User: How does a binder grip a site where nonpolar patches sit among charges of both signs? My target is a bacterial Sel1 repeat family protein, and my binder is a nanobody.

Target: MLSEGMTLDAFLESLSASEPPALPPPLRALWFDAKGDWNAAHKCVDDKADPESMWVHAYLHRREGDLSNAAYWYRRAQREPYKGALEDEWREIAGALLSQAAP

Starting nanobody: EVQLVESGGGLVQPGGSLRLSCAASGFTVSNNVVGWFRQAPGQEREFVAWIFSVIGYEYYSDSAKGRFTISRDNAKNTVYLQMNSLKPEDTGVYFCAKGEGPGGDPGDPASWGQGTQVTVSS

The two are predicted to dock like this:
């Protein structure tokens, strides 16, 4: 679907639209989170079992301050809890996922 | 209760500058999309700028790019619009807006302030 691989800049530019581009669930969750819609973001990943969606799921609970639930999802994603700023984690996840989609 | 209170409008000559402020309560500006719209008499409200949620990404209309800067002070829960190189076509009432709804669309703000008048005239 993302034929040329979407850059982080292009992903950020898509936030100006009323609907997200065609994105896999973890990227779609980050899109909604950047729009300030935590519930829509959480819904994208709350029933997903892939490690990338579980990483985003953990981030979303850290963002809301539910650190015990965040720790559960970090473990499920086989990651250590992130210690840096929320913005840094958001950008790191988005960058990792967008590079996986590139050829 | 969500409230947005704009201030800083006024009368200015072409080429001048103004800084608008939007004091927010009932929500945290850094966790939401907050921005500015403007409305000239007889016109629909038109988008000026957004600053996005936790990431702080700034998005501008074509007419605002290069002249206006949106920013925020999270400790004061306040969003600003610095307007430089003002033109008569910038005249209007400037509204602060909190974006929300399904998908957090910046075009469908759920809450608006009362507005502040900006008049640019020679």
């Amino acid at each position: 679907m993302l034929s040329e691989g979407m850059t982080l800049d292009a992903f950020l530019e898509s936030l100006s639209a009323s609907e997200p581009p065609a994105l896999p669930p973890p990227l779609r969750a980050l899109w909604f989170d950047a729009k300030g819609d935590w519930n829509a973001a959480h819904k994208c990943v709350d029933d997903k079992a892939d490690p990338e969606s579980m990483w985003v799921h953990a981030y979303l609970h850290r963002r809301e301050g539910d650190l015990s639930n965040a720790a559960y999802w970090y473990r499920r994603a086989q990651r250590e809890p992130y210690k840096g700023a929320l913005e840094d984690e958001w950008r790191e996840i988005a960058g990792a996922l967008l590079s996986q989609a590139a050829p | 209760e969500v409230q947005l209170v704009e201030s800083g409008g006024g009368l200015v000559q072409p080429g001048g500058s103004l800084r608008l402020s939007c004091a927010a309560s009932g929500f945290t500006v850094s966790n939401n999309v907050v921005g500015w719209f403007r409305q000239a008499p007889g016109q629909e409200r038109e988008f000026v700028a957004w600053i996005f949620s936790v990431i702080g990404y700034e998005y501008y209309s074509d007419s605002a790019k290069g002249r206006f800067t949106i920013s925020r002070d999270n400790a004061k829960n306040t969003v600003y619009l610095q307007m430089n190189s003002l033109k008569p076509e910038d005249t209007g009432v400037y509204f602060c807006a909190k974006g929300e709804g399904p998908g957090g669309d910046p075009g469908d703000p759920a809450s608006w302030g009362q507005g502040t008048q900006v008049t640019v005239s020679s």

Reply: It has to cover nonpolar surface without stranding polar groups away from water. In the starting model, the nanobody's CDR2 loop lies against target L12, L15, A34, K35 and W90, while CDR1 reaches target R63 and CDR3 reaches target S18 and D37. All structures and binding effects here are inferred by computation, not measured. Numbering is sequential along each chain, not an antibody scheme. Each variant is compared with the working design, the best one so far.

User: Is it correct to say that D105K outperforms the starting nanobody?

Reply: Incorrect; it is predicted to underperform. D105 in CDR3 rests against target S18, and with lysine the nanobody has no reliable placement. Repulsion from nearby target K35 is one possible cause.

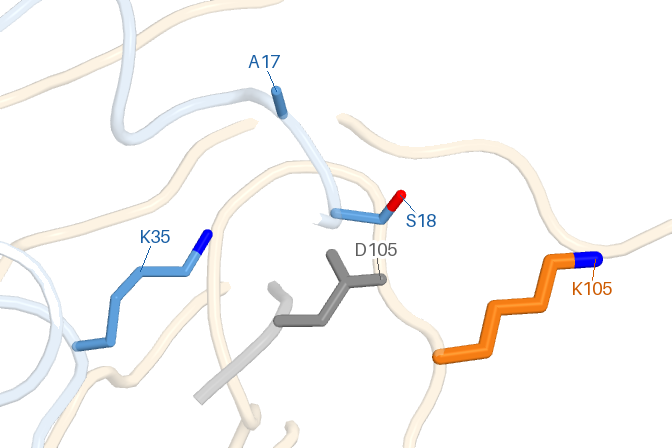
D105K is shown near target A17, S18 and K35, with the old side chain gray, the new one orange and target residues blue. In every panel, a dashed line is a polar contact in that particular model; a bond that most other predictions lack is treated as absent in the text.

User: Give me a call on V33G: keep, cut, or indifferent?

Reply: Cut; predicted binding worsens sharply. V33 in CDR1 leans on target K35. Glycine removes that side chain and loosens the backbone, either of which could explain why no convincing complex emerges.

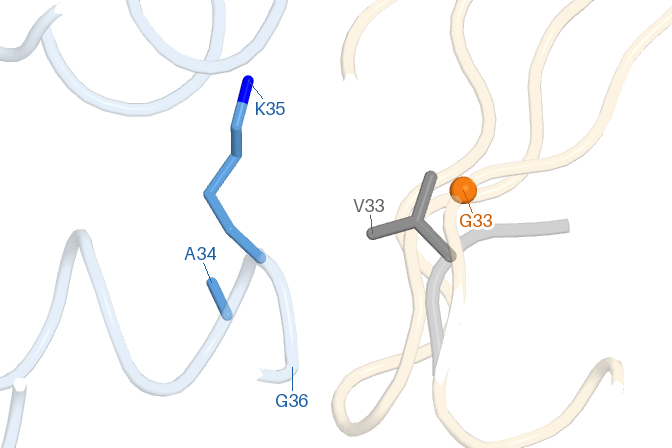
V33G is shown beside target A34, K35 and G36.

User: What's the binding verdict on S53D?

Reply: Unfavorable: much weaker predicted binding. S53 in CDR2 sits against target A34 and hydrogen-bonds to target R63 and the backbone of target D33. With aspartate the pose becomes uncertain, perhaps because a larger, charged group does not fit there.

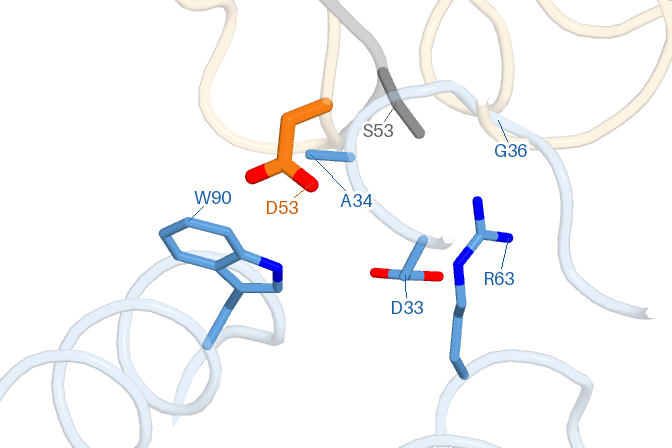
S53D is shown with target D33, A34 and R63.

User: Is Y57T worse at binding than the working design?

Reply: Yes, far worse in the prediction. Y57 in CDR2 covers target L12 and hydrogen-bonds to target E13. Threonine is probably too short to do both, and the variant finds no dependable pose.

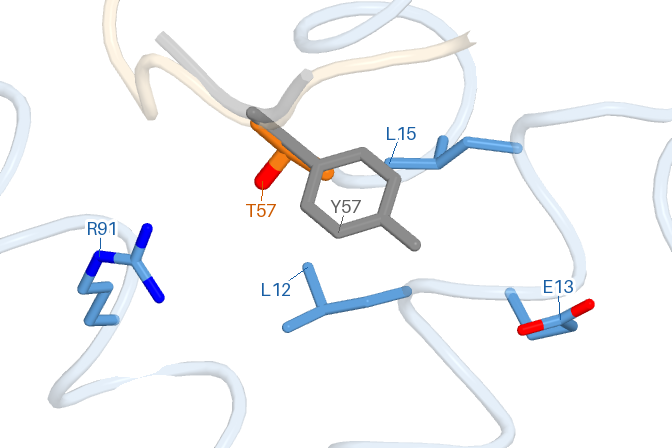
Y57T is shown near target L12, E13 and L15.

User: Does P102S outperform the working design?

Reply: It does in predicted binding, so P102S is carried forward. The CDR3 proline only grazes target D37, and serine just brushes target W31 and K35. Such light contacts do not explain the gain, though releasing proline's backbone constraint may help the loop settle.

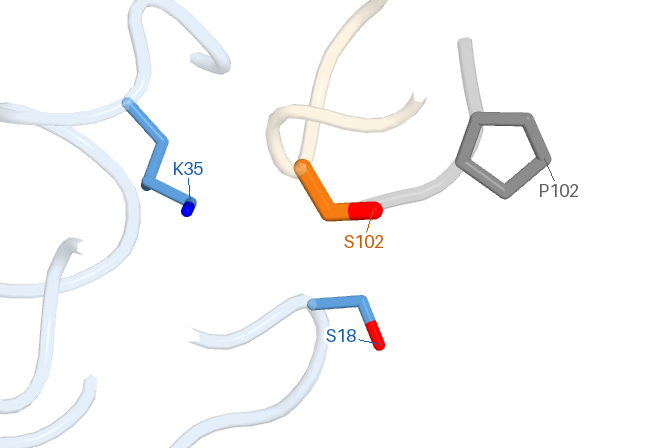
P102S is shown with target S18 and K35.

User: Keep, cut, or indifferent on S53R?

Reply: Cut; modelled binding falls steeply. Serine's contacts with target D33, A34 and R63, now including a backbone-to-backbone hydrogen bond with A34, give way to an unresolved pose. Arginine probably crowds this spot, and it brings positive charge near target R63.

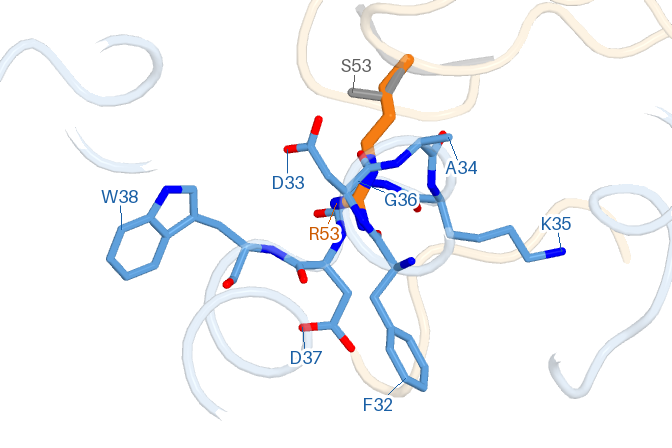
S53R is shown along target residues F32 through W38.

User: And the verdict on S53Y?

Reply: Unfavorable: binding is expected to be far weaker. Tyrosine retains a hydroxyl, but no trustworthy arrangement replaces serine's fit against target D33, A34 and R63. Acidic, basic and aromatic replacements all fare badly, which points to size as the shared problem.

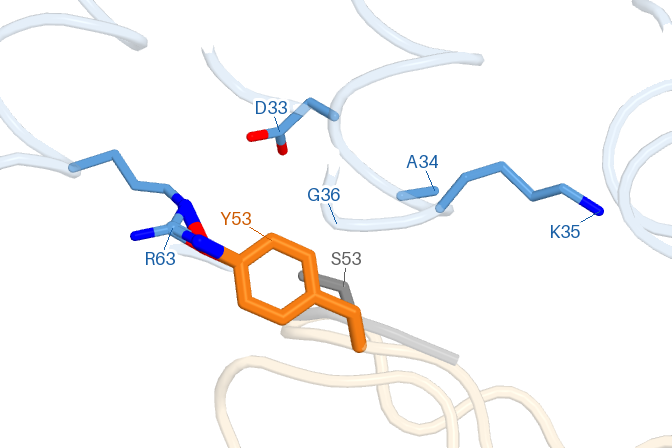
S53Y is shown beside target D33, A34 and R63.

User: Is F52L a worse binder than the working design?

Reply: Yes, it is predicted to be worse. F52 in CDR2 spans target L15 and K35, whereas leucine reaches only L15. Lysine has a long hydrocarbon stem, and a flat ring plausibly covers it better.

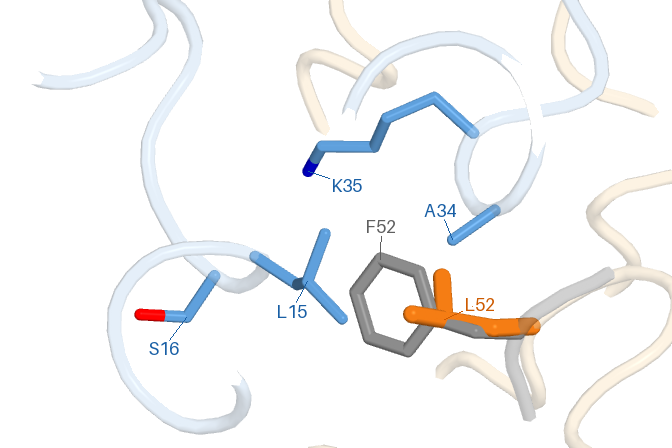
F52L is shown with target L15, S16 and K35.

User: Is it correct that P106L outperforms the working design?

Reply: Correct; predicted binding improves, and P106L joins P102S. This CDR3 proline has no lasting contact with the target, while leucine settles against target S16. The longer side chain seems to extend the interface.

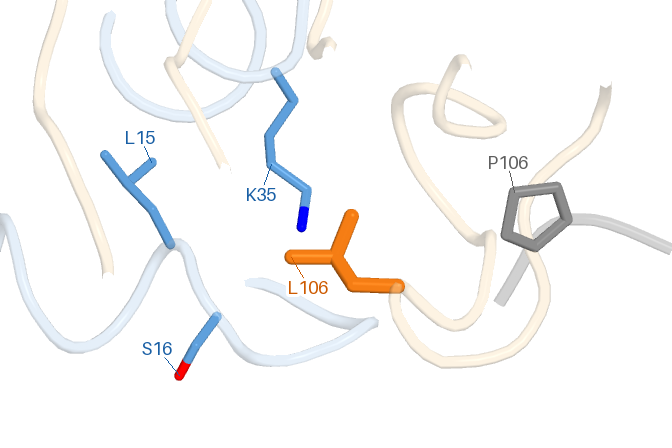
P106L is shown near target L15, S16 and K35.

User: What's your call on E58P?

Reply: Cut; computed binding worsens. Neither residue at this CDR2 position steadily touches the target, yet the hydrogen bond from binder N31 to target R63 disappears. Proline may distort the backbone, with effects felt at a distance.

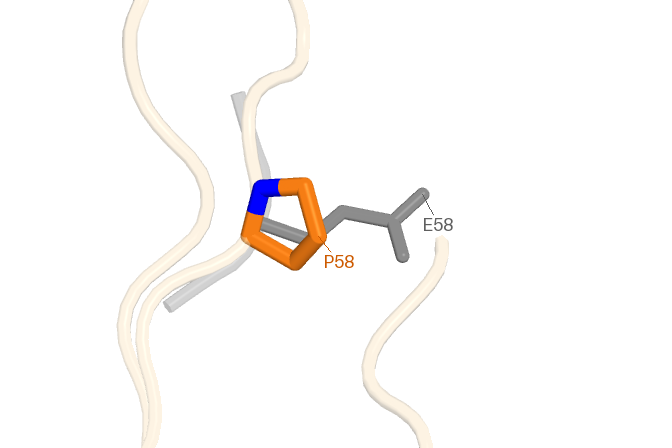
E58P is shown with no target residue close enough to draw.

User: What's the binding verdict on S53G?

Reply: Favorable: stronger predicted binding, so the working design takes on S53G. Glycine gives up serine's contacts with target D33, A34 and R63, but its neighbors gain. Binder V54 trades target L86 for D33 and A34, and binder I55 adds a backbone hydrogen bond to target R91. Removing the side chain apparently lets the loop seat better, consistent with the trouble that larger residues cause here.

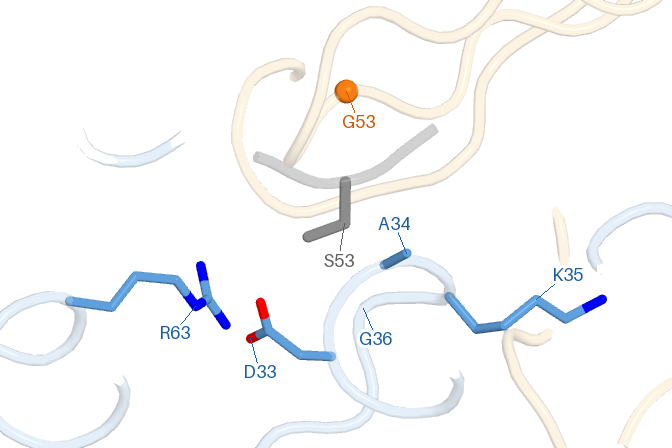
S53G is shown with target D33, A34 and R63.

User: Is V33E worse than this working design?

Reply: Yes, its predicted binding is far worse. Glutamate keeps valine's contact with target K35 and adds a salt bridge to it, while binder G103 gains a backbone hydrogen bond with target S18. Those contacts do not explain the drop, though taking a carboxylate partly out of water may cost more than the bridge repays. Together with V33G, this suggests a need for a compact nonpolar side chain.

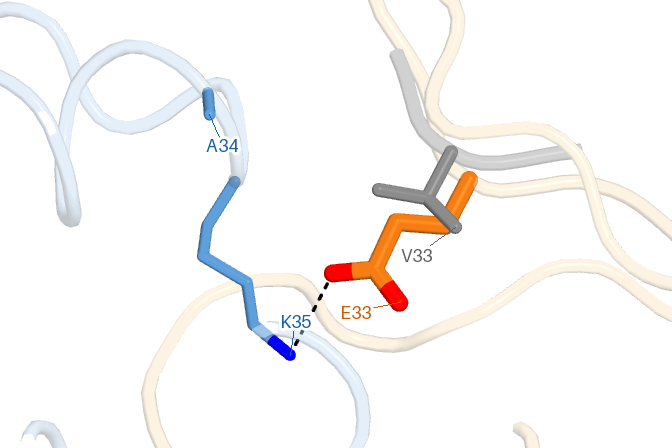
V33E is shown beside target A34 and K35.

User: Would you say V54H outperforms the working design?

Reply: No; it underperforms in the model. V54 in CDR2 nestles against target D33, A34 and R63. Histidine stays against R63 and hydrogen-bonds to target D33, Y59 and R63, but loses the packing on D33 and A34. Close fit appears to be worth more here than added polar bonds.

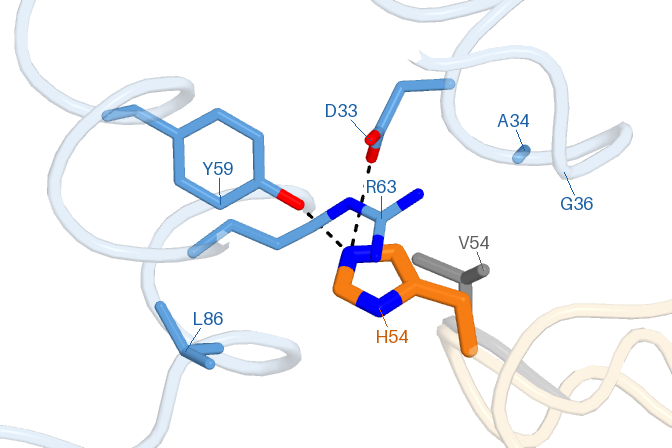
V54H is shown among target D33, A34, Y59 and R63.

User: Should I keep or cut F52Y?

Reply: Cut; expected binding weakens. Tyrosine still touches target L15 and hydrogen-bonds to its backbone, but phenylalanine's contact with target K35 is gone. Leucine loses that same contact, strengthening the inference that it matters.

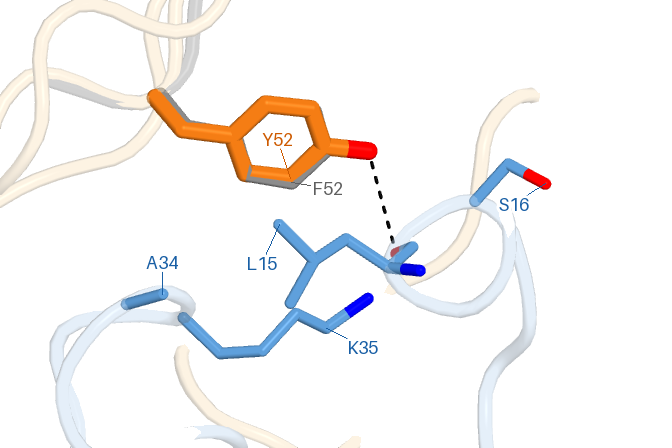
F52Y is shown near target L15, S16 and K35.

User: What's the verdict on Y59E in the nanobody?

Reply: Unfavorable: much weaker computed binding. This CDR2 tyrosine lies against target S16, which glutamate hardly reaches. Losing the ring's broad surface probably hurts, and negative charge near target E13 may add to the cost.

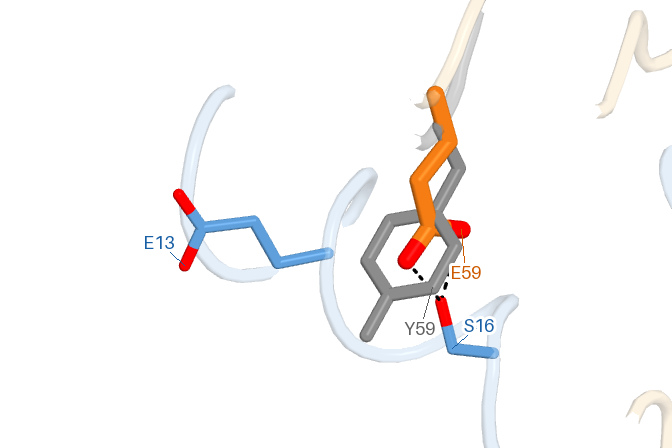
Binder Y59E is shown with target E13 and S16.

User: Is L106I worse at binding than the working design?

Reply: No, their predictions are comparable, and leucine stays. Both side chains rest on target S16. Backbone hydrogen bonds appear from binder V54 to target R63 and from binder G103 to target S18, without a net benefit. Either branched shape seems adequate.

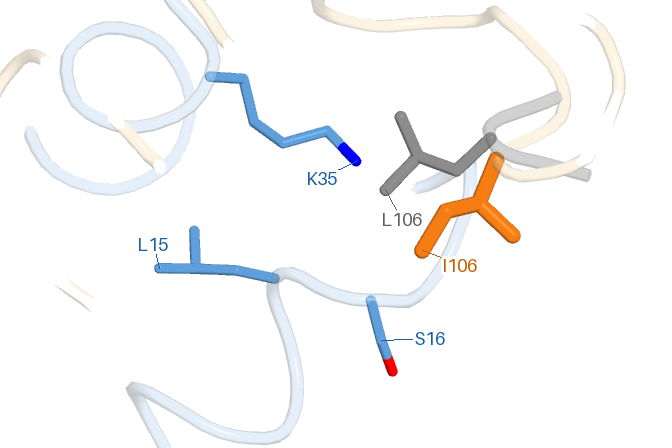
L106I is shown beside target L15, S16 and K35.

User: Is it correct to say that N31I outperforms the working design?

Reply: Incorrect; it is predicted to underperform by a wide margin. N31 in CDR1 hydrogen-bonds to target R63, whereas isoleucine merely presses against it. Binder V54 also shifts from target D33 and A34 back to L86, and the working design's salt bridge between framework R72 and target E87 is lost. Asparagine may therefore help position the wider interface.

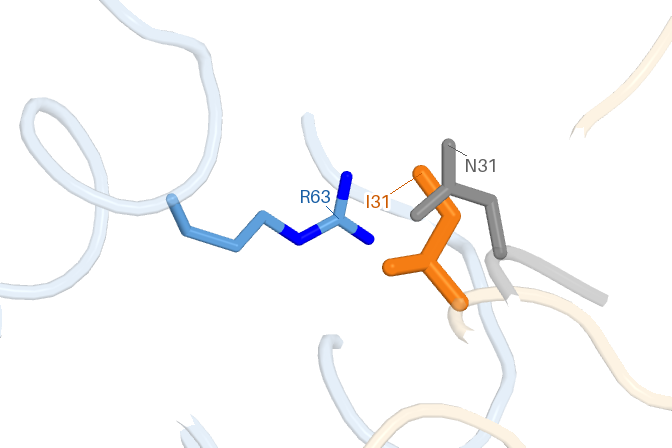
N31I is shown next to target R63.

User: Give me a call on S102G.

Reply: Indifferent; predicted binding is flat, so serine remains. In the current working design, S102 touches target F32 and hydrogen-bonds to target D37. Glycine loses the F32 contact but bonds to D37 through the backbone, suggesting that the serine side chain is dispensable.

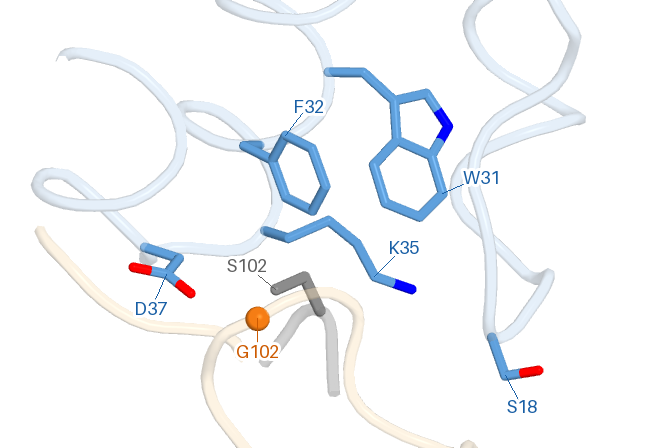
S102G is shown with target W31, F32, K35 and D37.

User: What's the binding verdict on V54Y?

Reply: Unfavorable: far weaker modelled binding. Of valine's contacts with target D33, A34 and R63, tyrosine retains only R63. Binder N31 also loses its hydrogen bond to that arginine, and a new backbone bond between binder G103 and target S18 does not compensate. As with histidine, a ring seems too bulky here.

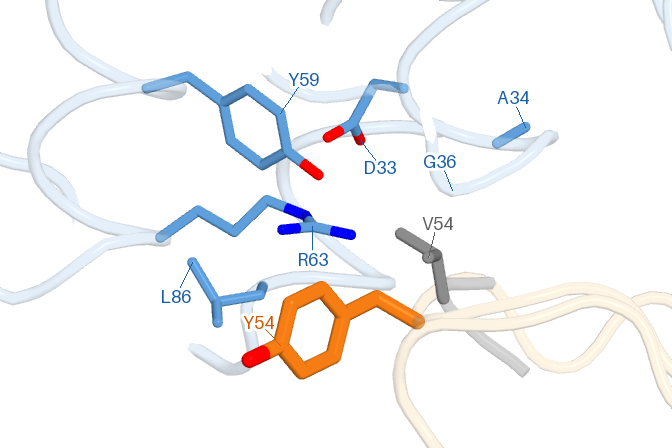
V54Y is shown among target D33, A34, Y59 and R63.

User: Which design comes out best overall?

Reply: The one carrying the mutations S53G, P102S and P106L, which is predicted to bind far better than the start and has a confidently modelled interface.

Final nanobody: EVQLVESGGGLVQPGGSLRLSCAASGFTVSNNVVGWFRQAPGQEREFVAWIFGVIGYEYYSDSAKGRFTISRDNAKNTVYLQMNSLKPEDTGVYFCAKGEGSGGDLGDPASWGQGTQVTVSS

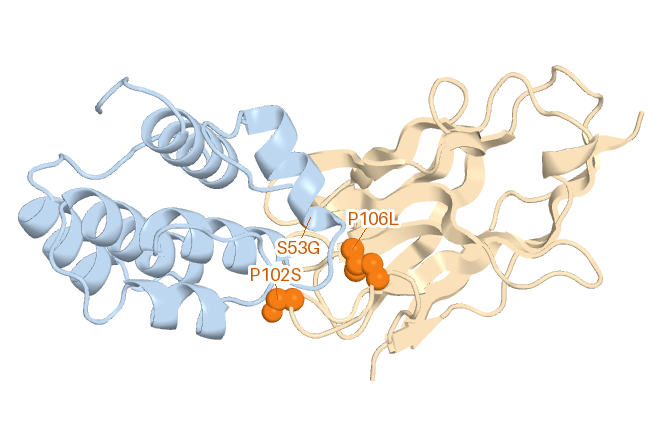
The whole final complex is shown with the target pale blue, the binder pale orange and the side chains that differ from the start as orange spheres.

User: So what does this target want from a binder?

Reply: The predictions favor a close-fitting, largely nonpolar face centered on CDR2. Aromatic side chains suit binder position 52, where phenylalanine spans target L15 and K35, and positions 57 and 59, where tyrosines cover target L12 and S16. Compact valines suit binder position 33, against target K35, and position 54, against target D33, A34 and R63. Glycine is preferred at binder position 53, apparently to let its neighbors seat. Binder I55 contacts target A34, W90 and R91, although no variant tests it.

Around that face, the predictions favor a hydrogen-bonding asparagine at binder position 31 for target R63, serine or glycine at 102 near target D37, and leucine or isoleucine at 106 against target S16. Binder R72 adds a salt bridge to target E87, also untested by direct mutation.

They disfavor bulk at binder positions 53 and 54, proline at 58, 102 and 106, glutamate at 33 and 59, and lysine at 105. At this site, an added hydrogen bond or salt bridge is no assurance of stronger predicted binding, especially when it replaces a snug nonpolar fit.